# Fitting a minibinder to a helical face of a GGDEF domain-containing protein

A small nonpolar patch surrounded by charges poses a double problem: a binder must cover the patch while accommodating polar groups that would otherwise be in water. The site on this target, a GGDEF domain-containing protein from Alphaproteobacteria, set a methionine and a leucine among arginines, an aspartate and a tyrosine. All structures and outcomes here came from a predictive model, and real binding may differ.

Target sequence: MKMLWVDNDSYFGPDRRRKLGGLRVRERRRYNCAGHPPPLSTALRQLRMRILDARGPAAATLSDRAYAVASLADAQGEHDAAHELSTFAAAALRGRNQDMRSVLYLDLDRVHAAMNTA

Starting 88-residue minibinder: HSEEELQKRYKKLKRIYKKLYREIEENLSEELIRRLEKLTRIVKKYAKLNEDIRYLYEHMKFQLEFLKRDLAAAEEAEAGGGGGAAQQ

The two are predicted to dock like this:
Amino acid sequence: MKMLWVDNDSYFGPDRRRKLGGLRVRERRRYNCAGHPPPLSTALRQLRMRILDARGPAAATLSDRAYAVASLADAQGEHDAAHELSTFAAAALRGRNQDMRSVLYLDLDRVHAAMNTA
Amino acid sequence: HSEEELQKRYKKLKRIYKKLYREIEENLSEELIRRLEKLTRIVKKYAKLNEDIRYLYEHMKFQLEFLKRDLAAAEEAEAGGGGGAAQQ
Repeated sequence: MKMLWVDNDSYFGPDRRRKLGGLRVRERRRYNCAGHPPPLSTALRQLRMRILDARGPAAATLSDRAYAVASLADAQGEHDAAHELSTFAAAALRGRNQDMRSVLYLDLDRVHAAMNTA
Repeated sequence: HSEEELQKRYKKLKRIYKKLYREIEENLSEELIRRLEKLTRIVKKYAKLNEDIRYLYEHMKFQLEFLKRDLAAAEEAEAGGGGGAAQQ
């Protein structure tokens, strides 16, 4: 009963195609539909990497990824970190129109701090 | 150092860093960590001169710290050898 995850340049999160009637054998050969969620620490490092370019369209992608990481944190009982990740994700979306790097690095530090107390 | 020159340098250093980071993700090793340390020192030289480079430098310092912890944990797990109680 494992949740499948997709991790590629355009999408990170649960495989949503399962709700649309399951995968046929040919579609299951596609690499985007097979995988397990990464460790939370790995997902957080990947978010930090994306802060460097969190302007314009990449900011929206970062926001979407951050909400998916928040869901992963909640699933692992890291509810305070999930809350801070939602704050991070909302701030990231503002990067479409302005430089949010300082805010994003601080928010991500808060995520890490929330996990350390747990 | 003109602002245009520093921006070109930032873009180049960022590109080199991203490529090295992807290599580390594929194969965490002491050699690759040493290369990241060296690159971080190079980026540090320009950090006071340009805000983008300062952000890159601070970002790289943070990532380097975590990657060193990951390397130490991986080496300890290998040295411990016999652990059967694995995946939690």

The binder's first helix lay against target Met49, Leu52 and Asp53. Its third helix crossed the same patch, reaching target Arg101 at one end and Arg45 at the other. Each trial edited the parent sequence, meaning the best binder so far, and was judged against it.

## Trial 1: Isoleucine in place of Arg9, alanine in place of Gly84

Neither Arg9, in the binder's first helix, nor Gly84, in a loop, touched the target steadily. Computed binding went down, and the edits were dropped. The replacements made no steady contact either, leaving the decline unexplained.

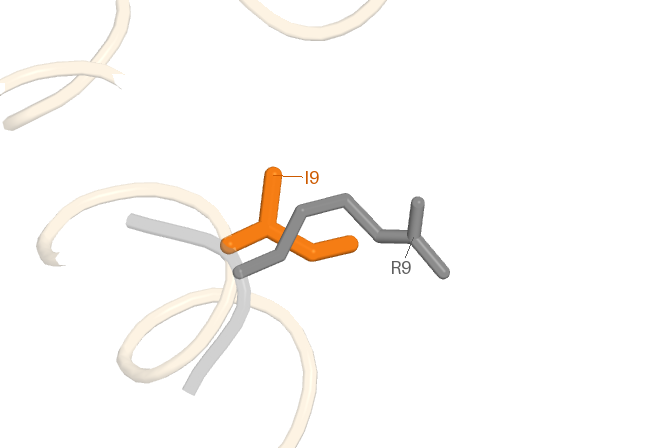
Isoleucine (orange) in place of Arg9 (gray), with no target residue (blue in other close-ups) near enough to draw. Here and below, any dashes link polar atoms that lie close in one sampled model; only those that persist from model to model count as bonds in the text.

## Trial 2: Methionine in place of His59, asparagine in place of Asp70

From the third helix, His59 nestled among target Arg48, Met49, Leu52 and Tyr105, hydrogen-bonding to the last, while Asp70 paired with target Arg45. The edits were predicted to be strongly deleterious and were discarded. No reliable complex emerged, perhaps because methionine lacked the polar ring and asparagine the charge.

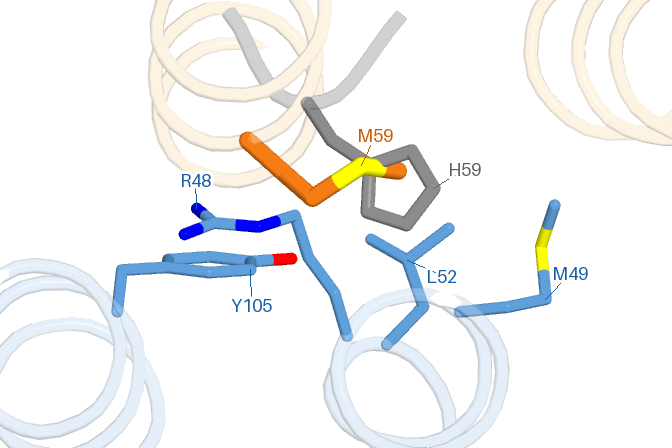
Methionine in place of His59, with target Arg48, Met49, Leu52 and Tyr105.

## Trial 3: Leucine in place of Tyr55, aspartate in place of His59

Tyr55, a turn from the central His59, rested against target Arg101, Ser102 and Tyr105. This variant underperformed in silico and was set aside. Leucine lost target Ser102, and aspartate lost target Met49, Leu52 and the hydrogen bond. A short carboxylate probably suited the nonpolar patch poorly, though the edits were not separated.

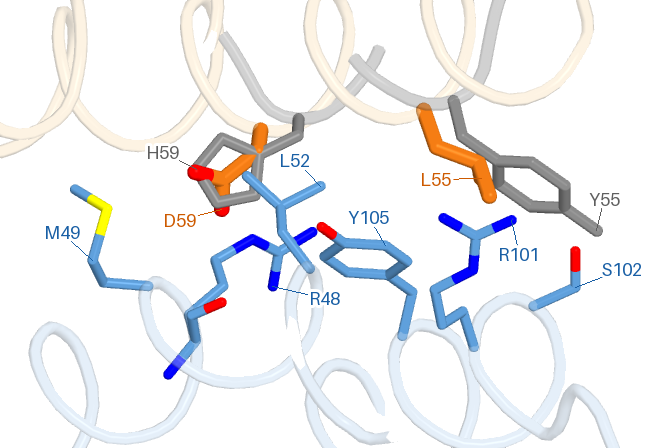
Leucine and aspartate in place of Tyr55 and His59, with target Met49, Leu52, Arg101 and Tyr105.

## Trial 4: Valine in place of Tyr10, tyrosine in place of Asp52

Binder Tyr10 grazed target Leu52 and Arg101, while binder Asp52 formed a salt bridge with that arginine. Computed binding went down sharply, so the parent sequence stood. The binder could not be placed with confidence, possibly for want of the charge pair.

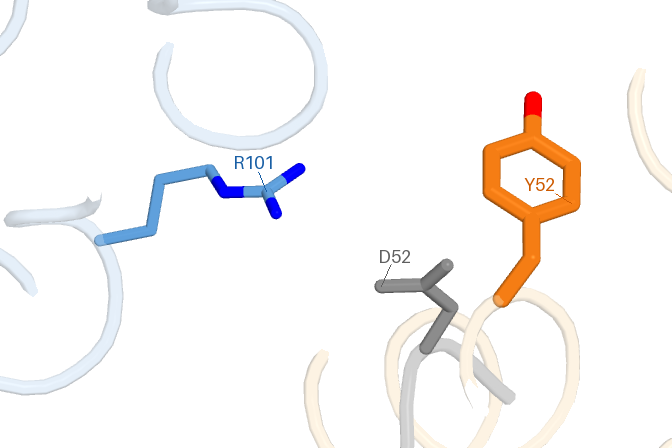
Tyrosine in place of Asp52, beside target Arg101.

## Trial 5: Phenylalanine in place of Tyr17

Tyr17 covered target Met49 and Leu52 from the first helix. Without its hydroxyl, the design was less likely to bind, by the model, and was not kept. The ring retained both partners, but binder Lys14 lost target Leu52 and binder Gln63 lost target Arg48, suggesting a subtle change in seating.

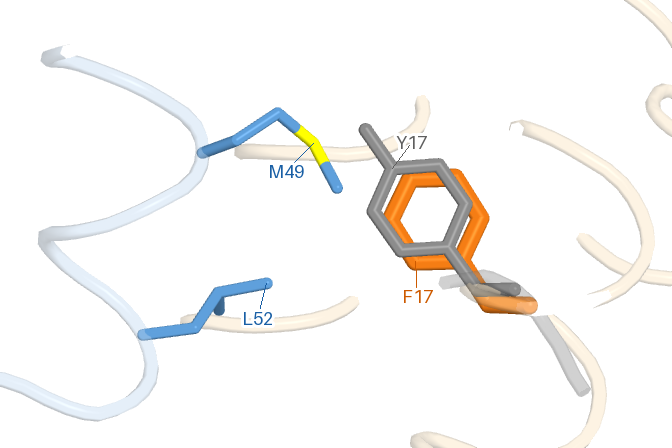
Phenylalanine in place of Tyr17, with target Met49 and Leu52.

## Trial 6: Asparagine in place of Lys14, glutamate in place of Phe62

Lys14 lay along target Leu52 and paired with Asp53; Phe62 leaned on target Arg48. The edits underperformed in silico and were dropped. Asparagine hydrogen-bonded to target Asp53, the binder shifted, and its Leu56 left target Leu52. Glutamate bridged to target Arg48 but also approached Asp109, whose repulsion may have offset the attraction.

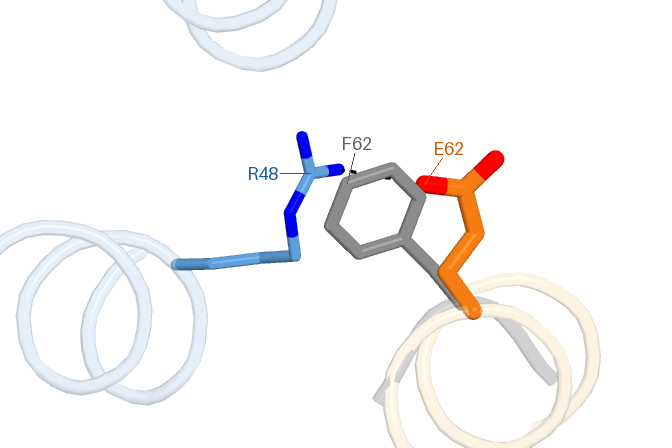
Glutamate in place of Phe62 near target Arg48, with the old binder overlaid on the new pose.

## Trial 7: Glutamine in place of both Tyr10 and Phe62

Tyr10 only skimmed the target, whereas Phe62 supported target Arg48. Predicted to be deleterious, the pair was rejected. Binder Gln10 had no steady partner, and Gln62 touched and hydrogen-bonded to the arginine. Binder Phe66 gained target His112, while binder Lys18 lost target Met49. The gains apparently did not repay the lost nonpolar contact.

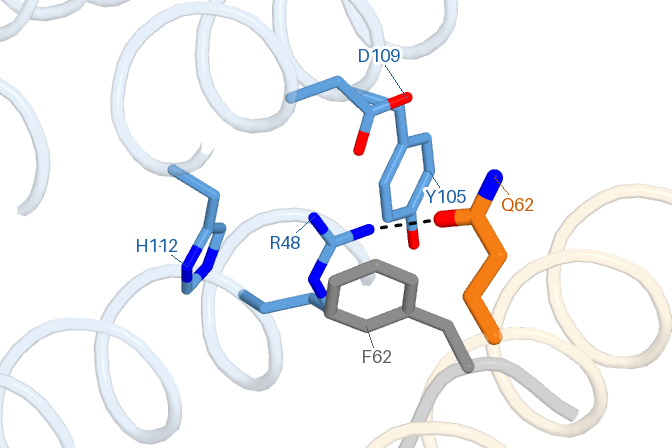
Glutamine in place of Phe62, with target Arg48, Tyr105, Asp109 and His112.

## Trial 8: Tryptophan in place of His59, serine in place of Phe66

His59 occupied the middle of the interface, and Phe66 brushed target Arg45 and His112. By the model, the variant was far less likely to bind, and it was discarded. No dependable arrangement was found. Tryptophan may have been too bulky, although serine could have contributed.

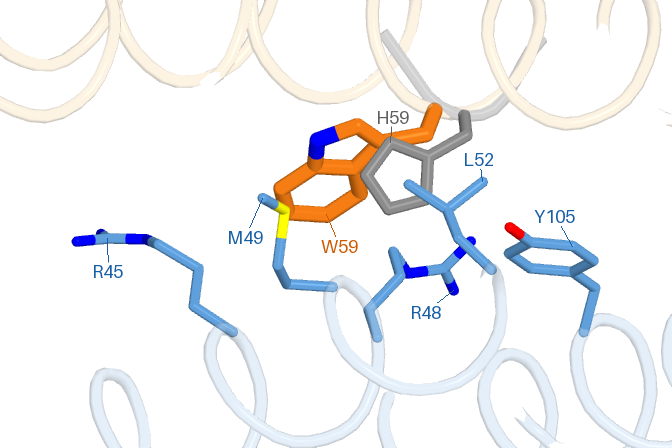
Tryptophan in place of His59, among target Arg45, Arg48, Met49, Leu52 and Tyr105.

## Trial 9: Lysine in place of Leu56

Leu56, in the third helix, met target Leu52. This single edit sent computed binding steeply down and was not retained. The binder's position became uncertain, plausibly because burying a charge against leucine costs hydration and offers no ionic partner.

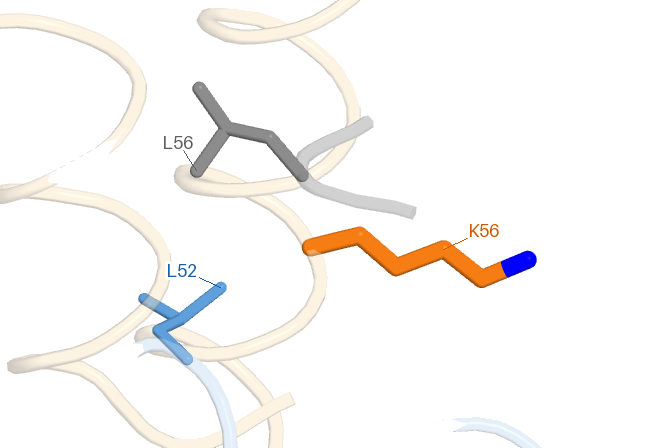
Lysine in place of Leu56 near target Leu52, with the variant overlaid on the earlier pose.

## Trial 10: Methionine in place of Tyr17, asparagine in place of Asp52

Tyr17 covered the nonpolar patch, and Asp52 paired with target Arg101. The variant greatly underperformed in silico, leaving the parent sequence unchanged. Without a credible complex, the loss could reflect the missing ring, the missing charge or both.

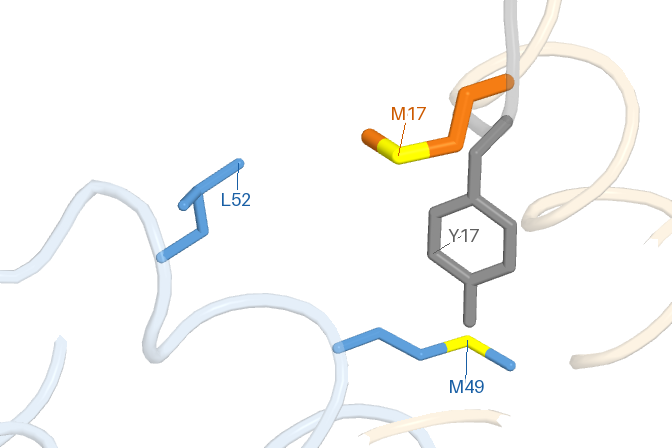
Methionine in place of Tyr17, with target Met49 and Leu52.

## Trial 11: Methionine in place of Tyr21, asparagine in place of Glu58

Tyr21, in the first helix, touched target Met49; Glu58, in the third, had no steady target partner. Computed binding went up, and both edits entered the parent sequence. Methionine reached target Arg45 as well as Met49, and binder Phe66 settled against target His112. A flexible chain may have fitted better than the ring, though asparagine, still without steady contact, could have helped indirectly.

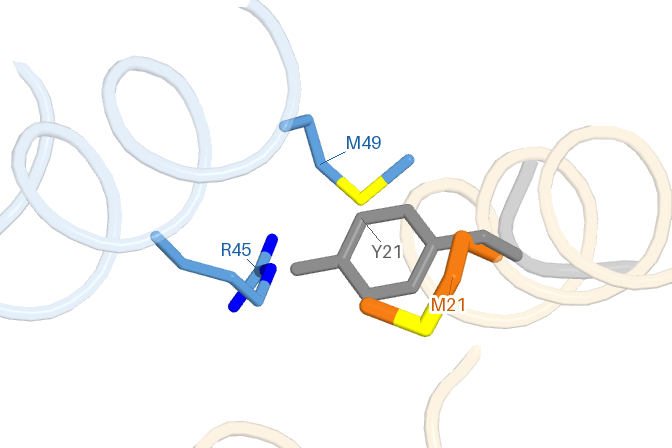
Methionine in place of Tyr21, with target Arg45 and Met49.

## Trial 12: Alanine in place of Lys14, phenylalanine in place of Tyr55

Lys14 engaged target Leu52 and Asp53, while Tyr55 spanned target Arg101, Ser102 and Tyr105. The combination was predicted to be highly deleterious and was dropped. Alanine held neither partner, and phenylalanine lost the arginine. Removing lysine probably mattered because it supplied both a hydrocarbon stem and a complementary charge.

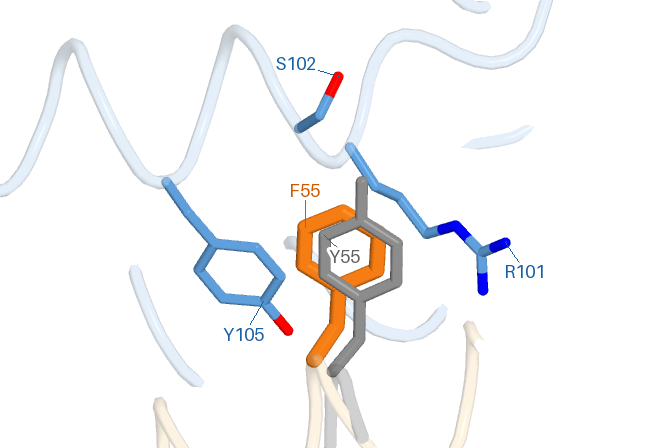
Phenylalanine in place of Tyr55, with target Arg101, Ser102 and Tyr105.

## Trial 13: Tryptophan in place of Asp52, asparagine in place of Tyr55

Both original residues contacted target Arg101. Computed binding went far down, and neither edit was kept. Tryptophan lay against target Arg55 and Arg101, while asparagine retained only Arg101. Binder Phe62 lost target Arg48 and His112, as binder Gln63 and Phe66 made new contacts with Arg48. The added packing seemingly could not replace the salt bridge and other lost contacts.

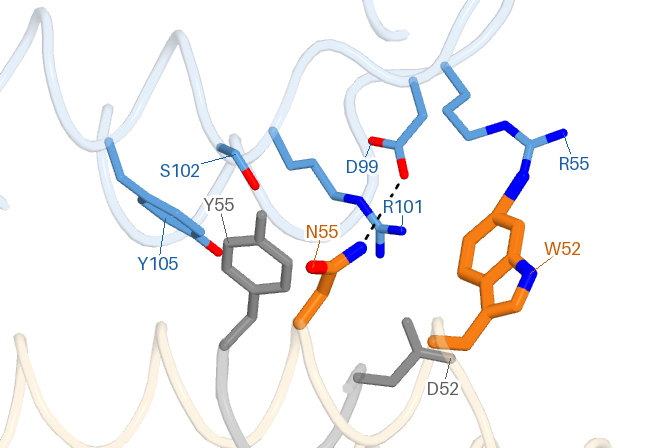
Tryptophan and asparagine in place of Asp52 and Tyr55, with target Arg55, Asp99, Arg101, Ser102 and Tyr105.

## Trial 14: Isoleucine in place of Met21, histidine in place of Asp52

Met21 touched target Arg45 and Met49, and Asp52 still paired with target Arg101. The model made this design much less likely to bind, so the parent sequence stayed. No convincing placement emerged; the lost acid or isoleucine's branching may have been responsible.

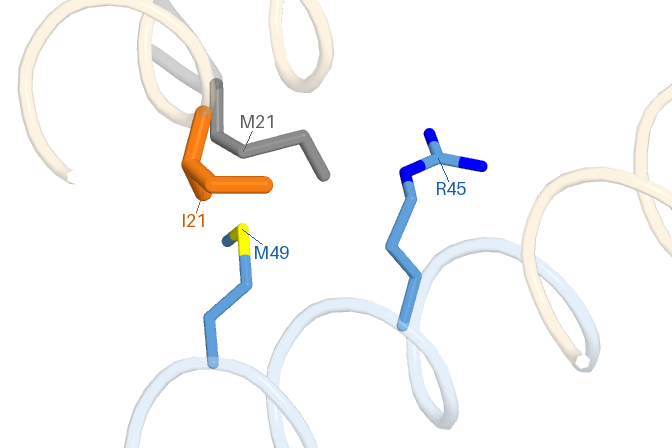
Isoleucine in place of Met21, with target Arg45 and Met49.

## Trial 15: Alanine in place of Tyr55, phenylalanine in place of Gln63

Tyr55 covered the region around target Arg101, and Gln63 rested on target Arg48. The pair underperformed severely in silico and was discarded. Its contacts were unresolved, but alanine might have left a gap while phenylalanine crowded its neighbours.

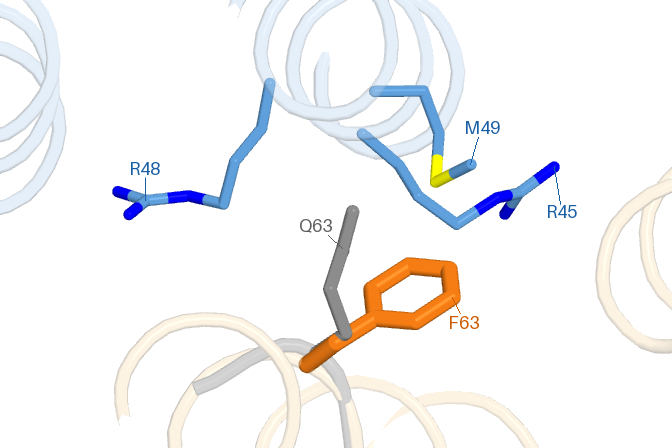
Phenylalanine in place of Gln63, overlaid on the earlier pose, with target Arg45, Arg48 and Met49.

## Trial 16: Phenylalanine in place of Tyr17, valine in place of Phe62

Tyr17 contacted target Met49 and Leu52, and Phe62 now touched target Arg48 and His112. The variant outperformed the parent sequence in silico and replaced it. Phenylalanine kept only target Met49 and valine only target Arg48, so contacts did not explain the gain. Since phenylalanine alone had underperformed earlier, valine or the changed background probably made the difference.

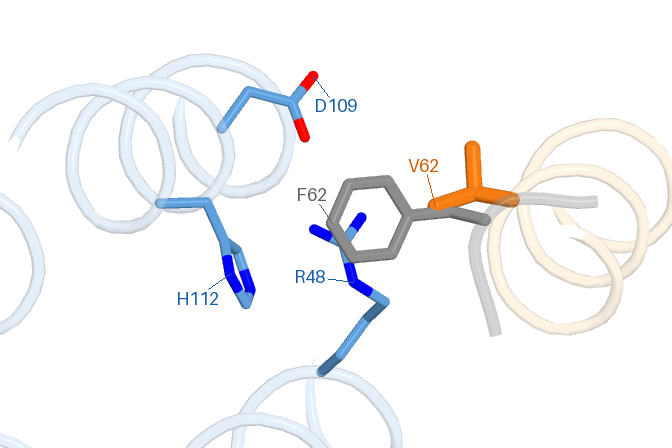
Valine in place of Phe62, with target Arg48, Asp109 and His112.

## Trial 17: Leucine in place of Tyr55

Tyr55 still lay across target Arg101, Ser102 and Tyr105. The edit was predicted to be beneficial and was kept. Leucine touched only the arginine, but binder Tyr10 gained a hydrogen bond to it, and binder Phe17 and Lys18 reached target Leu52. Binder Glu51 also no longer sat near the like-charged target Asp99. The smaller side chain may have let the helices settle better, which suggested that aspartate at position 59 had caused the loss in trial 3, albeit in another background.

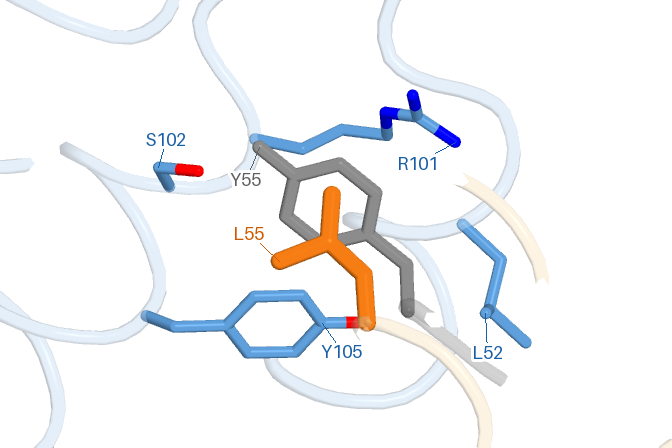
Leucine in place of Tyr55, with target Leu52, Arg101, Ser102 and Tyr105.

## The resulting design

The best design came from trial 17 and carried Phe17, Met21, Leu55, Asn58 and Val62. It far outperformed the starting binder in silico, with a confidently predicted interface.

Final sequence: HSEEELQKRYKKLKRIFKKLMREIEENLSEELIRRLEKLTRIVKKYAKLNEDIRLLYNHMKVQLEFLKRDLAAAEEAEAGGGGGAAQQ

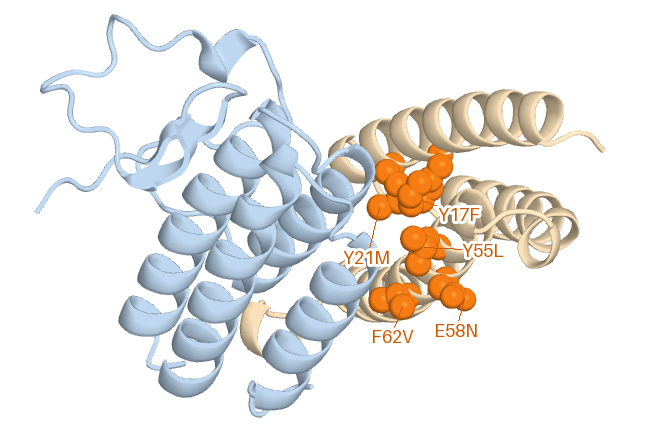
The final complex, with the target pale blue, the binder pale orange and the changed side chains as orange spheres.

## What this target wants from a binder

The predictions favored nonpolar cover for target Met49 and Leu52, with an aromatic ring at binder position 17 and flexible methionine at 21. They also favored keeping the compact His59, hydrogen-bonded to target Tyr105. Complementary charges surrounded this core: binder Lys14 and Lys18 met target Asp53, binder Asp52 met target Arg101, and binder Glu25 and Asp70 met target Arg45. Every replacement of binder Lys14, Asp52 or His59 lowered computed binding, although always alongside another edit.

Against target Arg101 and Arg48, the predictions favored modest aliphatic side chains: leucine at binder position 55 and, less certainly, valine at 62. They disfavored lysine at 56, and combinations that put an acid at 59 or 62 or a larger ring at 59 or 63. Extra contacts alone did not ensure better predicted binding.